# Tuning a minibinder against a colicin D domain-containing protein

The target is a colicin D domain-containing protein from Actinomycetes, possibly a single domain of it.

Target sequence: MHAADFGVSGPYNKANGQAFIGAVERFMKSPGAIQVRGTFRGQDAIHYVDPDTGLHASFAANGPSVGEYLGGWKSGGDQLTYLLQQGKL

Starting binder: MDEEVLKFLKEVGEADGELAEAKKSDREKFERLKKKYVKRLSKKAKKVLKKLSKDEKYARIVEMIKAGIKVFKKYPGVDITSHIERIRREVEAQ

Co-folded model of the target and the binder:
Amino acid sequence: MHAADFGVSGPYNKANGQAFIGAVERFMKSPGAIQVRGTFRGQDAIHYVDPDTGLHASFAANGPSVGEYLGGWKSGGDQLTYLLQQGKL
Amino acid sequence: MDEEVLKFLKEVGEADGELAEAKKSDREKFERLKKKYVKRLSKKAKKVLKKLSKDEKYARIVEMIKAGIKVFKKYPGVDITSHIERIRREVEAQ
Repeated sequence: MHAADFGVSGPYNKANGQAFIGAVERFMKSPGAIQVRGTFRGQDAIHYVDPDTGLHASFAANGPSVGEYLGGWKSGGDQLTYLLQQGKL
Repeated sequence: MDEEVLKFLKEVGEADGELAEAKKSDREKFERLKKKYVKRLSKKAKKVLKKLSKDEKYARIVEMIKAGIKVFKKYPGVDITSHIERIRREVEAQ
């Protein structure tokens, strides 16, 4: 859980959980977040990536779990390069 | 204006697919196509963005295209077909 990377800080509770979900949804809708098709730990995924900051959020791309949030955090350095080059996490 | 954007998006998608395929199988072809398509489509993107930037109703689409082209240039062959489809839907929803 990387809520602070999405601008949500403070203790783990219902209000901050809802704020986290909202922050991820706003990120997904931002025009600066690109969609990269690839994988997340071998699972087919769509990654929403801000190429300037390295922030990303990944979702299942197909199957019965399609649309499920798989994870997200601020990637930097080699991880961001690998994500943008290969679409893999 | 919309037709011009949609035509540009189709060109990017075709180039992206061709680059992705070459990246897997033919390094010399990939490097040649990378040089060709990155240069050509970066130039076309600048023209399209200049026209669209004059009209505030395209402000969001402008930002989406800028983000996509930035990644296309830096990471040729990455699969951005979902992003291209997202832009197309945005254009058609206007």

All structures here are predicted, and the binding outcomes are computed from them rather than measured.

## Contacts with the target's strand and loops

Round 1 applies D79A+H83F to the starting binder. Its D79 rests against target R37, their backbones hydrogen-bonded, while its H83 lies on target I34 and Q35 and bonds to the Q35 backbone. Predicted binding is weaker, so the start remains the running best. The variant cannot be placed reliably on the target, but one plausible cost is that phenylalanine lacks histidine's hydrogen-bonding nitrogens.

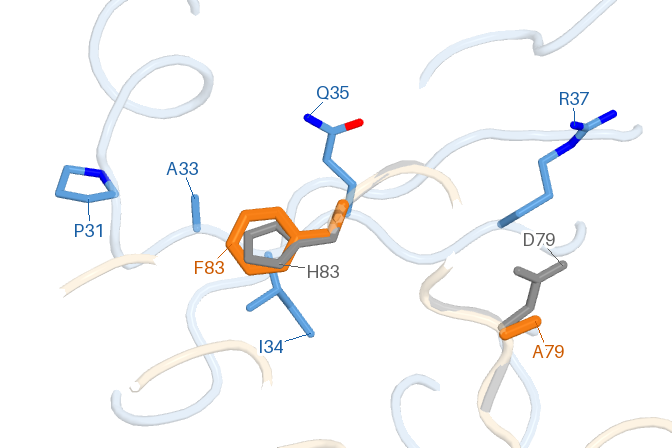
H83F and D79A near target I34, Q35 and R37, with old side chains gray, new ones orange and target residues blue. Here and below, any dashes link polar atoms that lie close in one sampled model; the text follows the consensus of the predictions, so the two can differ.

Round 2 tries E63F+H83N, replacing the same histidine and a glutamate that touches target P31. Predicted affinity is much lower, and no dependable binding geometry emerges. Asparagine can form hydrogen bonds, but may lack the ring's reach and packing surface.

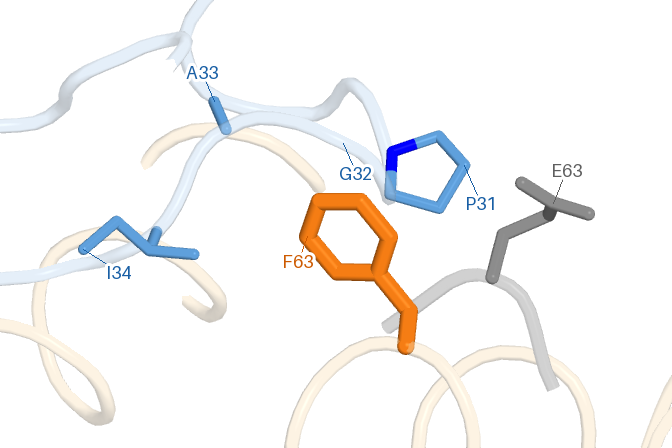
E63F, overlaid on the earlier pose, near target P31, G32, A33 and I34.

In round 3, K70E+Y75R changes a lysine salt-bridged to target D52 and a tyrosine lying against target T81, L84 and Q85. The pair is predicted to be very damaging. The new contacts are uncertain, though glutamate could repel target D52, and flexible arginine may be a poor replacement for an aromatic ring.

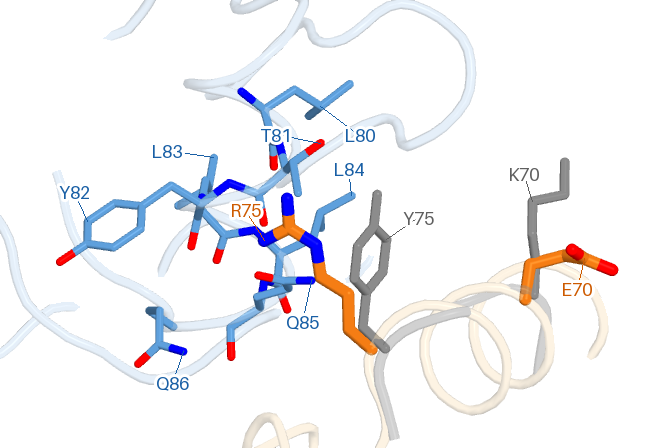
Y75R and K70E, overlaid on the earlier pose, with target T81, L84 and Q85.

Round 4, A67M+H83L, alters the alanine touching target G32 and the histidine on the target's strand. Predicted binding is far weaker, with no reliable placement. Leucine cannot supply histidine's hydrogen bond, and methionine may be too long for a spot so near the target's backbone.

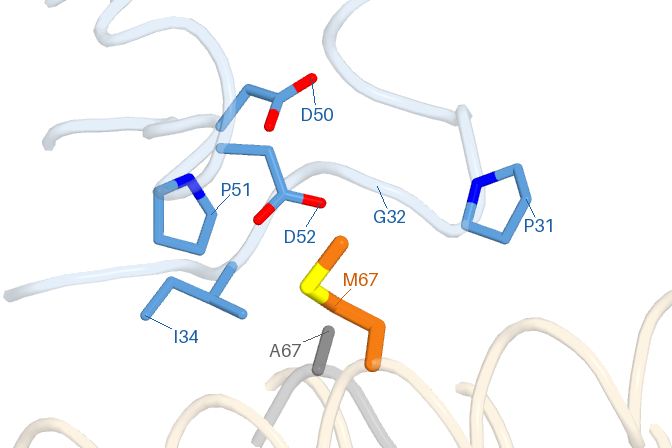
A67M beside target P31, G32, I34 and P51.

## The flanks, at target K29 and Q85

Round 5 introduces R60V+Y75H. Binder R60 hydrogen-bonds to the backbone of target K29 and leans on target P31, while binder Y75 covers the target helix around L84. The substitutions are predicted to be harmful. The complex is too uncertain to inspect, but valine cannot donate arginine's hydrogen bond, and histidine offers a smaller ring than tyrosine.

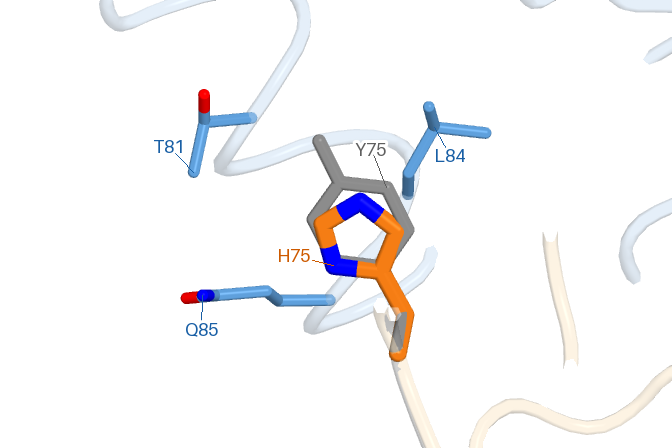
Y75H beside target T81, L84 and Q85.

Round 6 makes K23L+V78I, where the lysine bonds to the backbone of target Q85 and the valine touches target L84. Predicted affinity is lower, and the binder's position is unresolved. Either the lost amino group or the extra bulk in the binder's loop could be responsible.

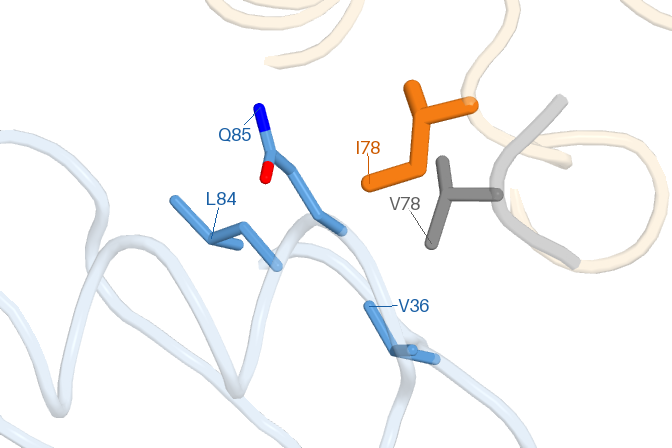
V78I near target V36, L84 and Q85.

Round 7, K23R+R60L, changes both flanking hydrogen-bond donors, which reach the backbone at target Q85 and K29. Predicted binding is much weaker, again without a trustworthy model. Arginine can still donate a bond and leucine's side chain cannot, which casts suspicion on R60L without isolating it.

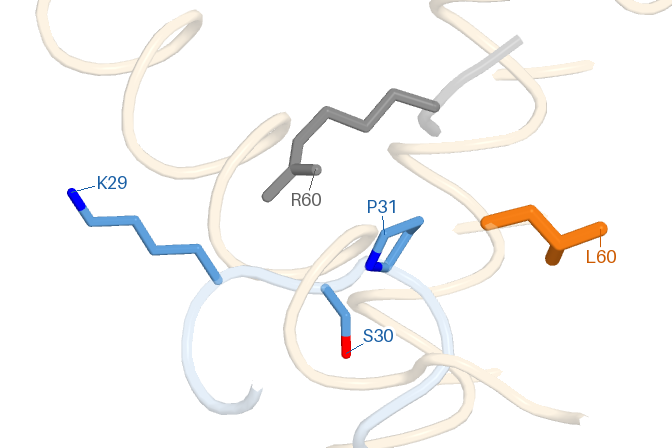
R60L, overlaid on the earlier pose, beside target K29, S30 and P31.

## The binder's fourth helix

Round 8 tests V78G+R86D. The valine contacts target L84, and the arginine touches target Q35 while bonding to the backbone of target K29, S30 and A33. This is predicted to be severely harmful, and no clear bound arrangement results. Glycine probably sacrifices packing and loosens the loop, while aspartate is ill suited to facing backbone carbonyl oxygens.

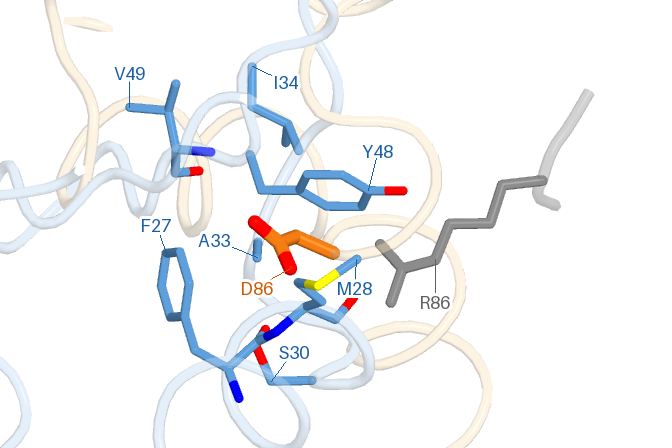
R86D, overlaid on the earlier pose, near target M28, S30, A33 and I34.

Round 9 brings S25T+S82T. Binder S25 has no consistent target contact, whereas binder S82 sits against target Q35. Predicted binding is stronger, and this variant becomes the running best.

Binder T82 still meets target Q35, and binder T25 remains without a steady partner. Elsewhere, binder Y75 loses target T81 and binder R86 loses target Q35. Threonine's added methyl group may fit the target's strand more snugly, though a contribution from S25T cannot be excluded.

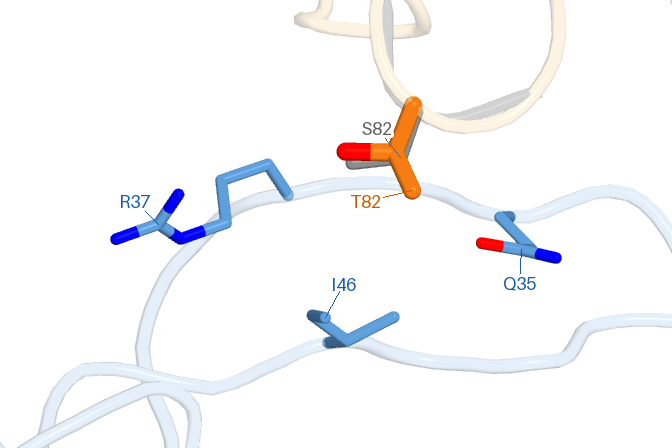
S82T beside target Q35, R37 and I46.

Round 10 adds E63K+R86K. In the running best, the glutamate touches target P31 and the arginine bonds to the backbone of target M28, K29, S30 and A33. Predicted affinity is higher, so both substitutions are carried forward.

Binder K63 keeps the contact with target P31, while binder K86 bonds only to the backbone of target M28. The contacts do not explain the gain. The charge reversal at binder position 63 might help, but it is never tested alone.

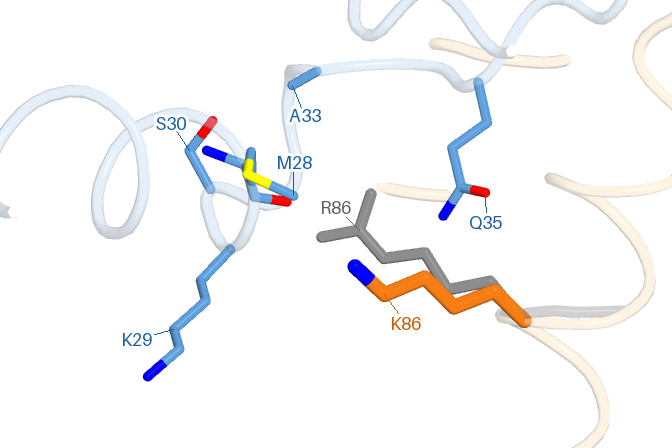
R86K among target M28, K29, S30, A33 and Q35.

## The hydrophobic patch around target I34

Round 11 makes A67H+V71I in the binder's third helix, where the alanine meets target G32 and the valine nestles among target I34, P51 and L84. Predicted binding is far weaker than for the running best.

Binder H67 bonds to the backbone of target G32 and touches target G32, I34 and P51. Binder I71 keeps valine's partners, but binder V78 loses target Q85. Two larger side chains may crowd the patch, so added contacts need not mean a better fit.

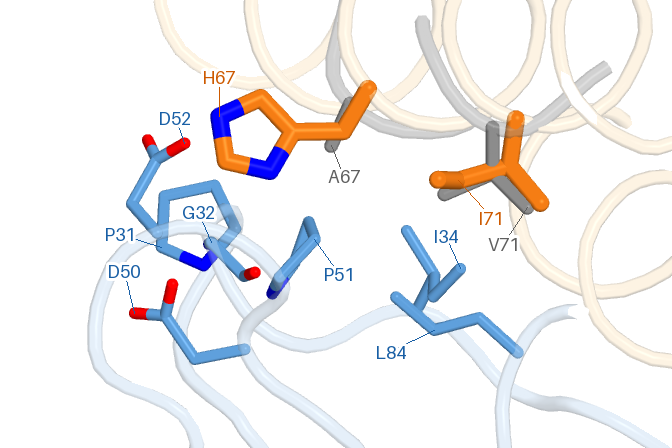
A67H and V71I against target G32, I34, P51 and L84.

Round 12, V71Y+I80Y, replaces that same valine and a loop isoleucine that only grazes target I34, Q35 and V36. The pair is predicted to be damaging.

Binder Y71 retains valine's contacts, and binder Y80 settles on target V36. Binder V78 shifts from target L84 to V36, binder T82 reaches target I46, and binder K86 bonds to the backbone of target S30. This reshuffling suggests that the rings are accommodated at some cost.

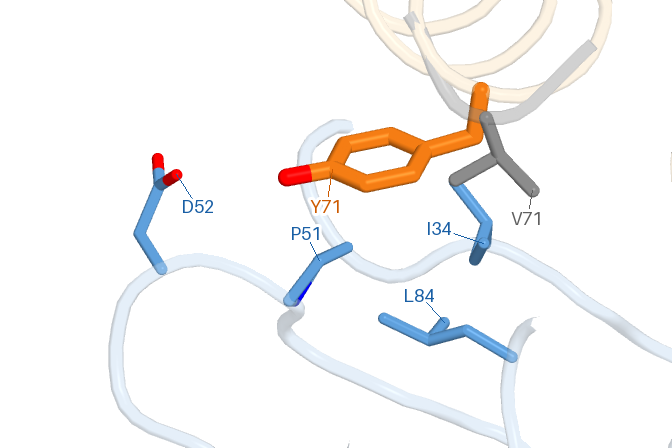
V71Y facing target I34, P51, D52 and L84.

Round 13 tries D2E+A67P. The aspartate has no lasting contact with the target, and the alanine lies against target G32. The combination is predicted to be advantageous and joins the running best.

Binder P67 now rests on target I34, and binder V78 trades target Q85 for V36. Proline often disrupts helices, but here its compact ring may suit the hydrophobic surface or subtly adjust the helix. Binder E2 gains no steady contact, making A67P the likelier, though unproven, cause.

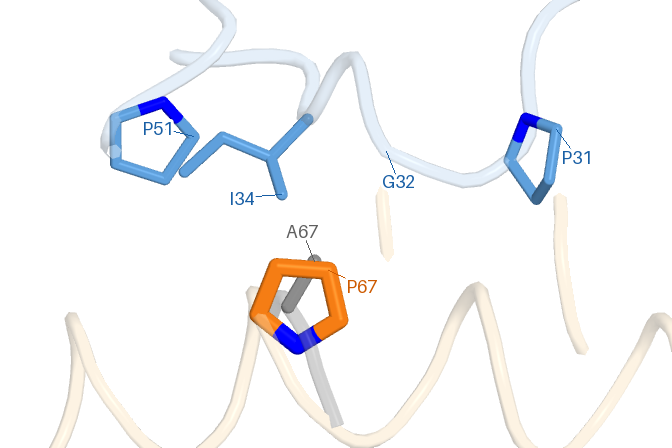
A67P near target P31, G32, I34 and P51.

## The target's strand and its surroundings

Round 14 introduces T82L+K86S. By now the threonine contacts target Q35 and R37, and the lysine merely brushes target Q35. The substitutions are predicted to be tolerated, with about the same outcome, and are not kept. Binder L82 touches target Q35 and I46, while binder S86 hydrogen-bonds to target Q35. Both positions may have some latitude, or the two effects may cancel.

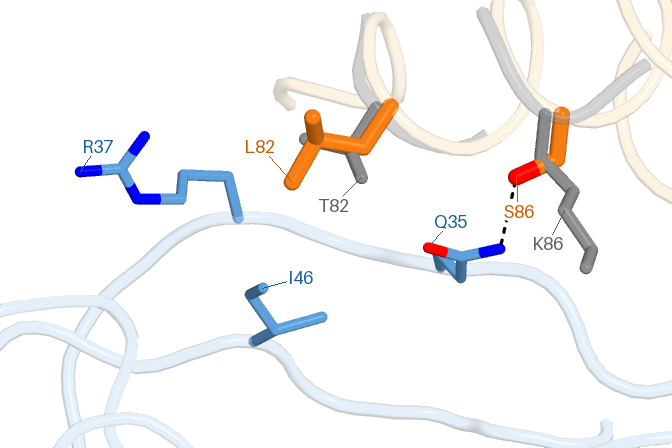
T82L and K86S beside target Q35, R37 and I46.

In round 15, V5I+V71Y changes one valine with no steady target contact and another that now touches target I34 and P51. Predicted affinity is much lower.

Binder Y71 spreads across target I34, V36, P51 and L84 and bonds to the L84 backbone. Binder V78 moves from target L84 to Q85, binder K86 gains target Q35, and binder R60 loses target P31. Both designs with Y71 separate binder V78 from target L84, suggesting that the ring displaces useful packing.

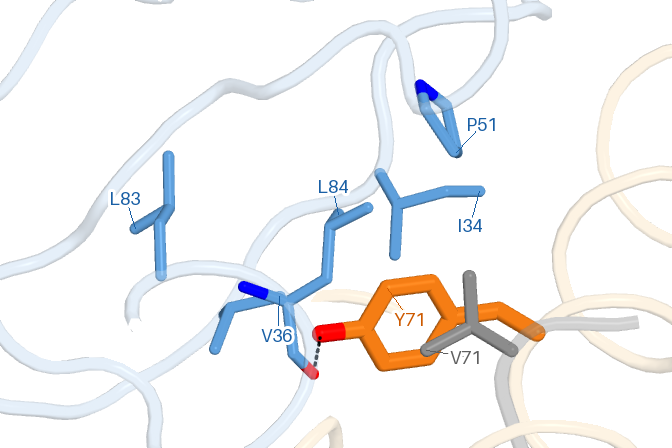
V71Y among target I34, V36, P51 and L84.

Round 16, V78M+K86Y, replaces the valine lying on target V36 and L84 and the lysine skimming target Q35. It is predicted to be highly damaging, and the binding geometry is uncertain. A longer chain may overfill the valine's niche, or binder position 86 may lack room for a ring.

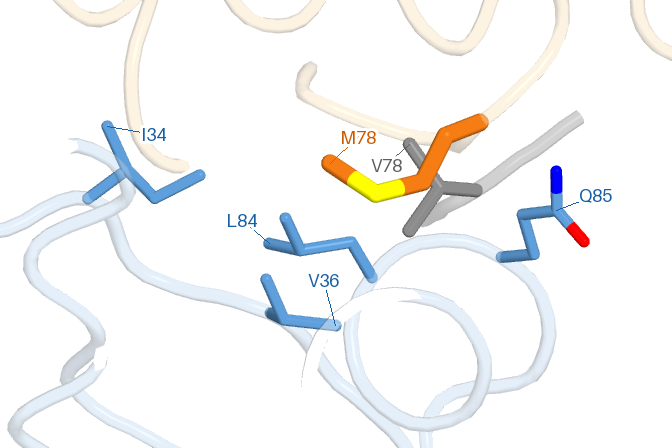
V78M near target I34, V36, L84 and Q85.

Round 17 combines R60L+H83Y, at residues that bond to the backbone of target K29 and Q35, respectively. Predicted binding is far weaker, with no credible complex to examine. Leucine forfeits the first bond, and tyrosine's hydroxyl probably sits too far out to reproduce the second.

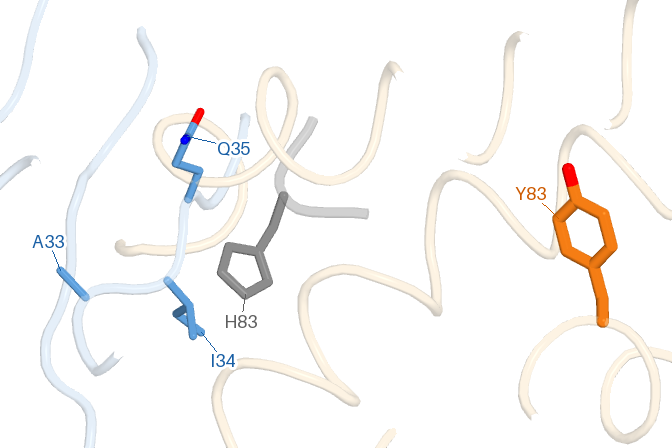
H83Y, overlaid on the earlier pose, beside target A33, I34 and Q35.

Round 18 makes P67L+H83F. Both original residues touch target I34, and the histidine also bonds to the backbone of target Q35. The pair is predicted to be very harmful. The new contacts cannot be read, but losing that hydrogen bond and crowding binder position 67 are both plausible causes.

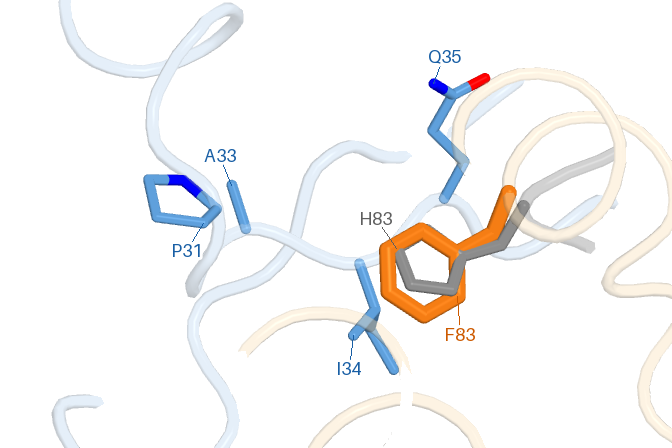
H83F, overlaid on the earlier pose, near target P31, A33, I34 and Q35.

Round 19 tests V71N+K86F, changing the valine on target I34 and P51 and the lysine at the edge of target Q35. Predicted affinity is far lower, and the binder has no well-defined placement. Asparagine would bring a polar amide to a hydrophobic patch, while phenylalanine again puts a ring at binder position 86.

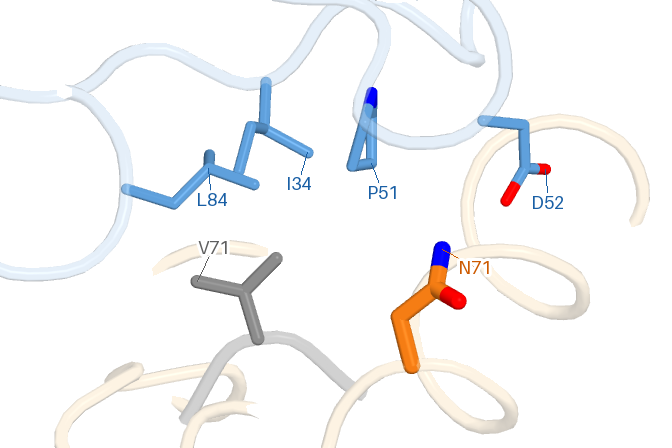
V71N, overlaid on the earlier pose, facing target I34, P51, D52 and L84.

## The interface as a whole

The best design comes from round 13 and carries D2E+S25T+E63K+A67P+S82T+R86K. Its predicted binding is much stronger than the starting binder's, and its interface is modelled with confidence.

Final binder: MEEEVLKFLKEVGEADGELAEAKKTDREKFERLKKKYVKRLSKKAKKVLKKLSKDEKYARIVKMIKPGIKVFKKYPGVDITTHIEKIRREVEAQ

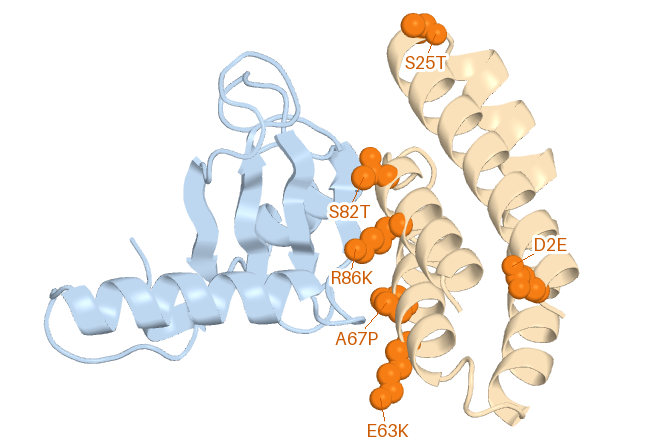
The final complex, with the target pale blue, the binder pale orange and side chains that differ from the start as orange spheres.

The predictions favor a binder that grips this target's exposed backbone: H83 bonding to target Q35, R60 to target K29, K23 to target Q85, and the main chain of D79 to target R37. They also favor keeping a positive K70 opposite target D52 and an aromatic Y75 on target L84 and Q85. Every variant replacing binder H83 or R60 fares worse, although substitutions always come in pairs, so individual roles remain inferences.

Over target I34, V36, P51 and L84, the preference is for compact nonpolar side chains, namely binder P67, V71 and V78. Binder K63 and M64 cover target P31, threonine at binder position 82 suits the strand, and position 86 accepts lysine, or serine alongside L82. The binder changes to avoid, according to the predictions, are bulky residues at 67, 71 or 78, a polar residue at 71, glycine at 78, and an acidic or aromatic side chain at 86.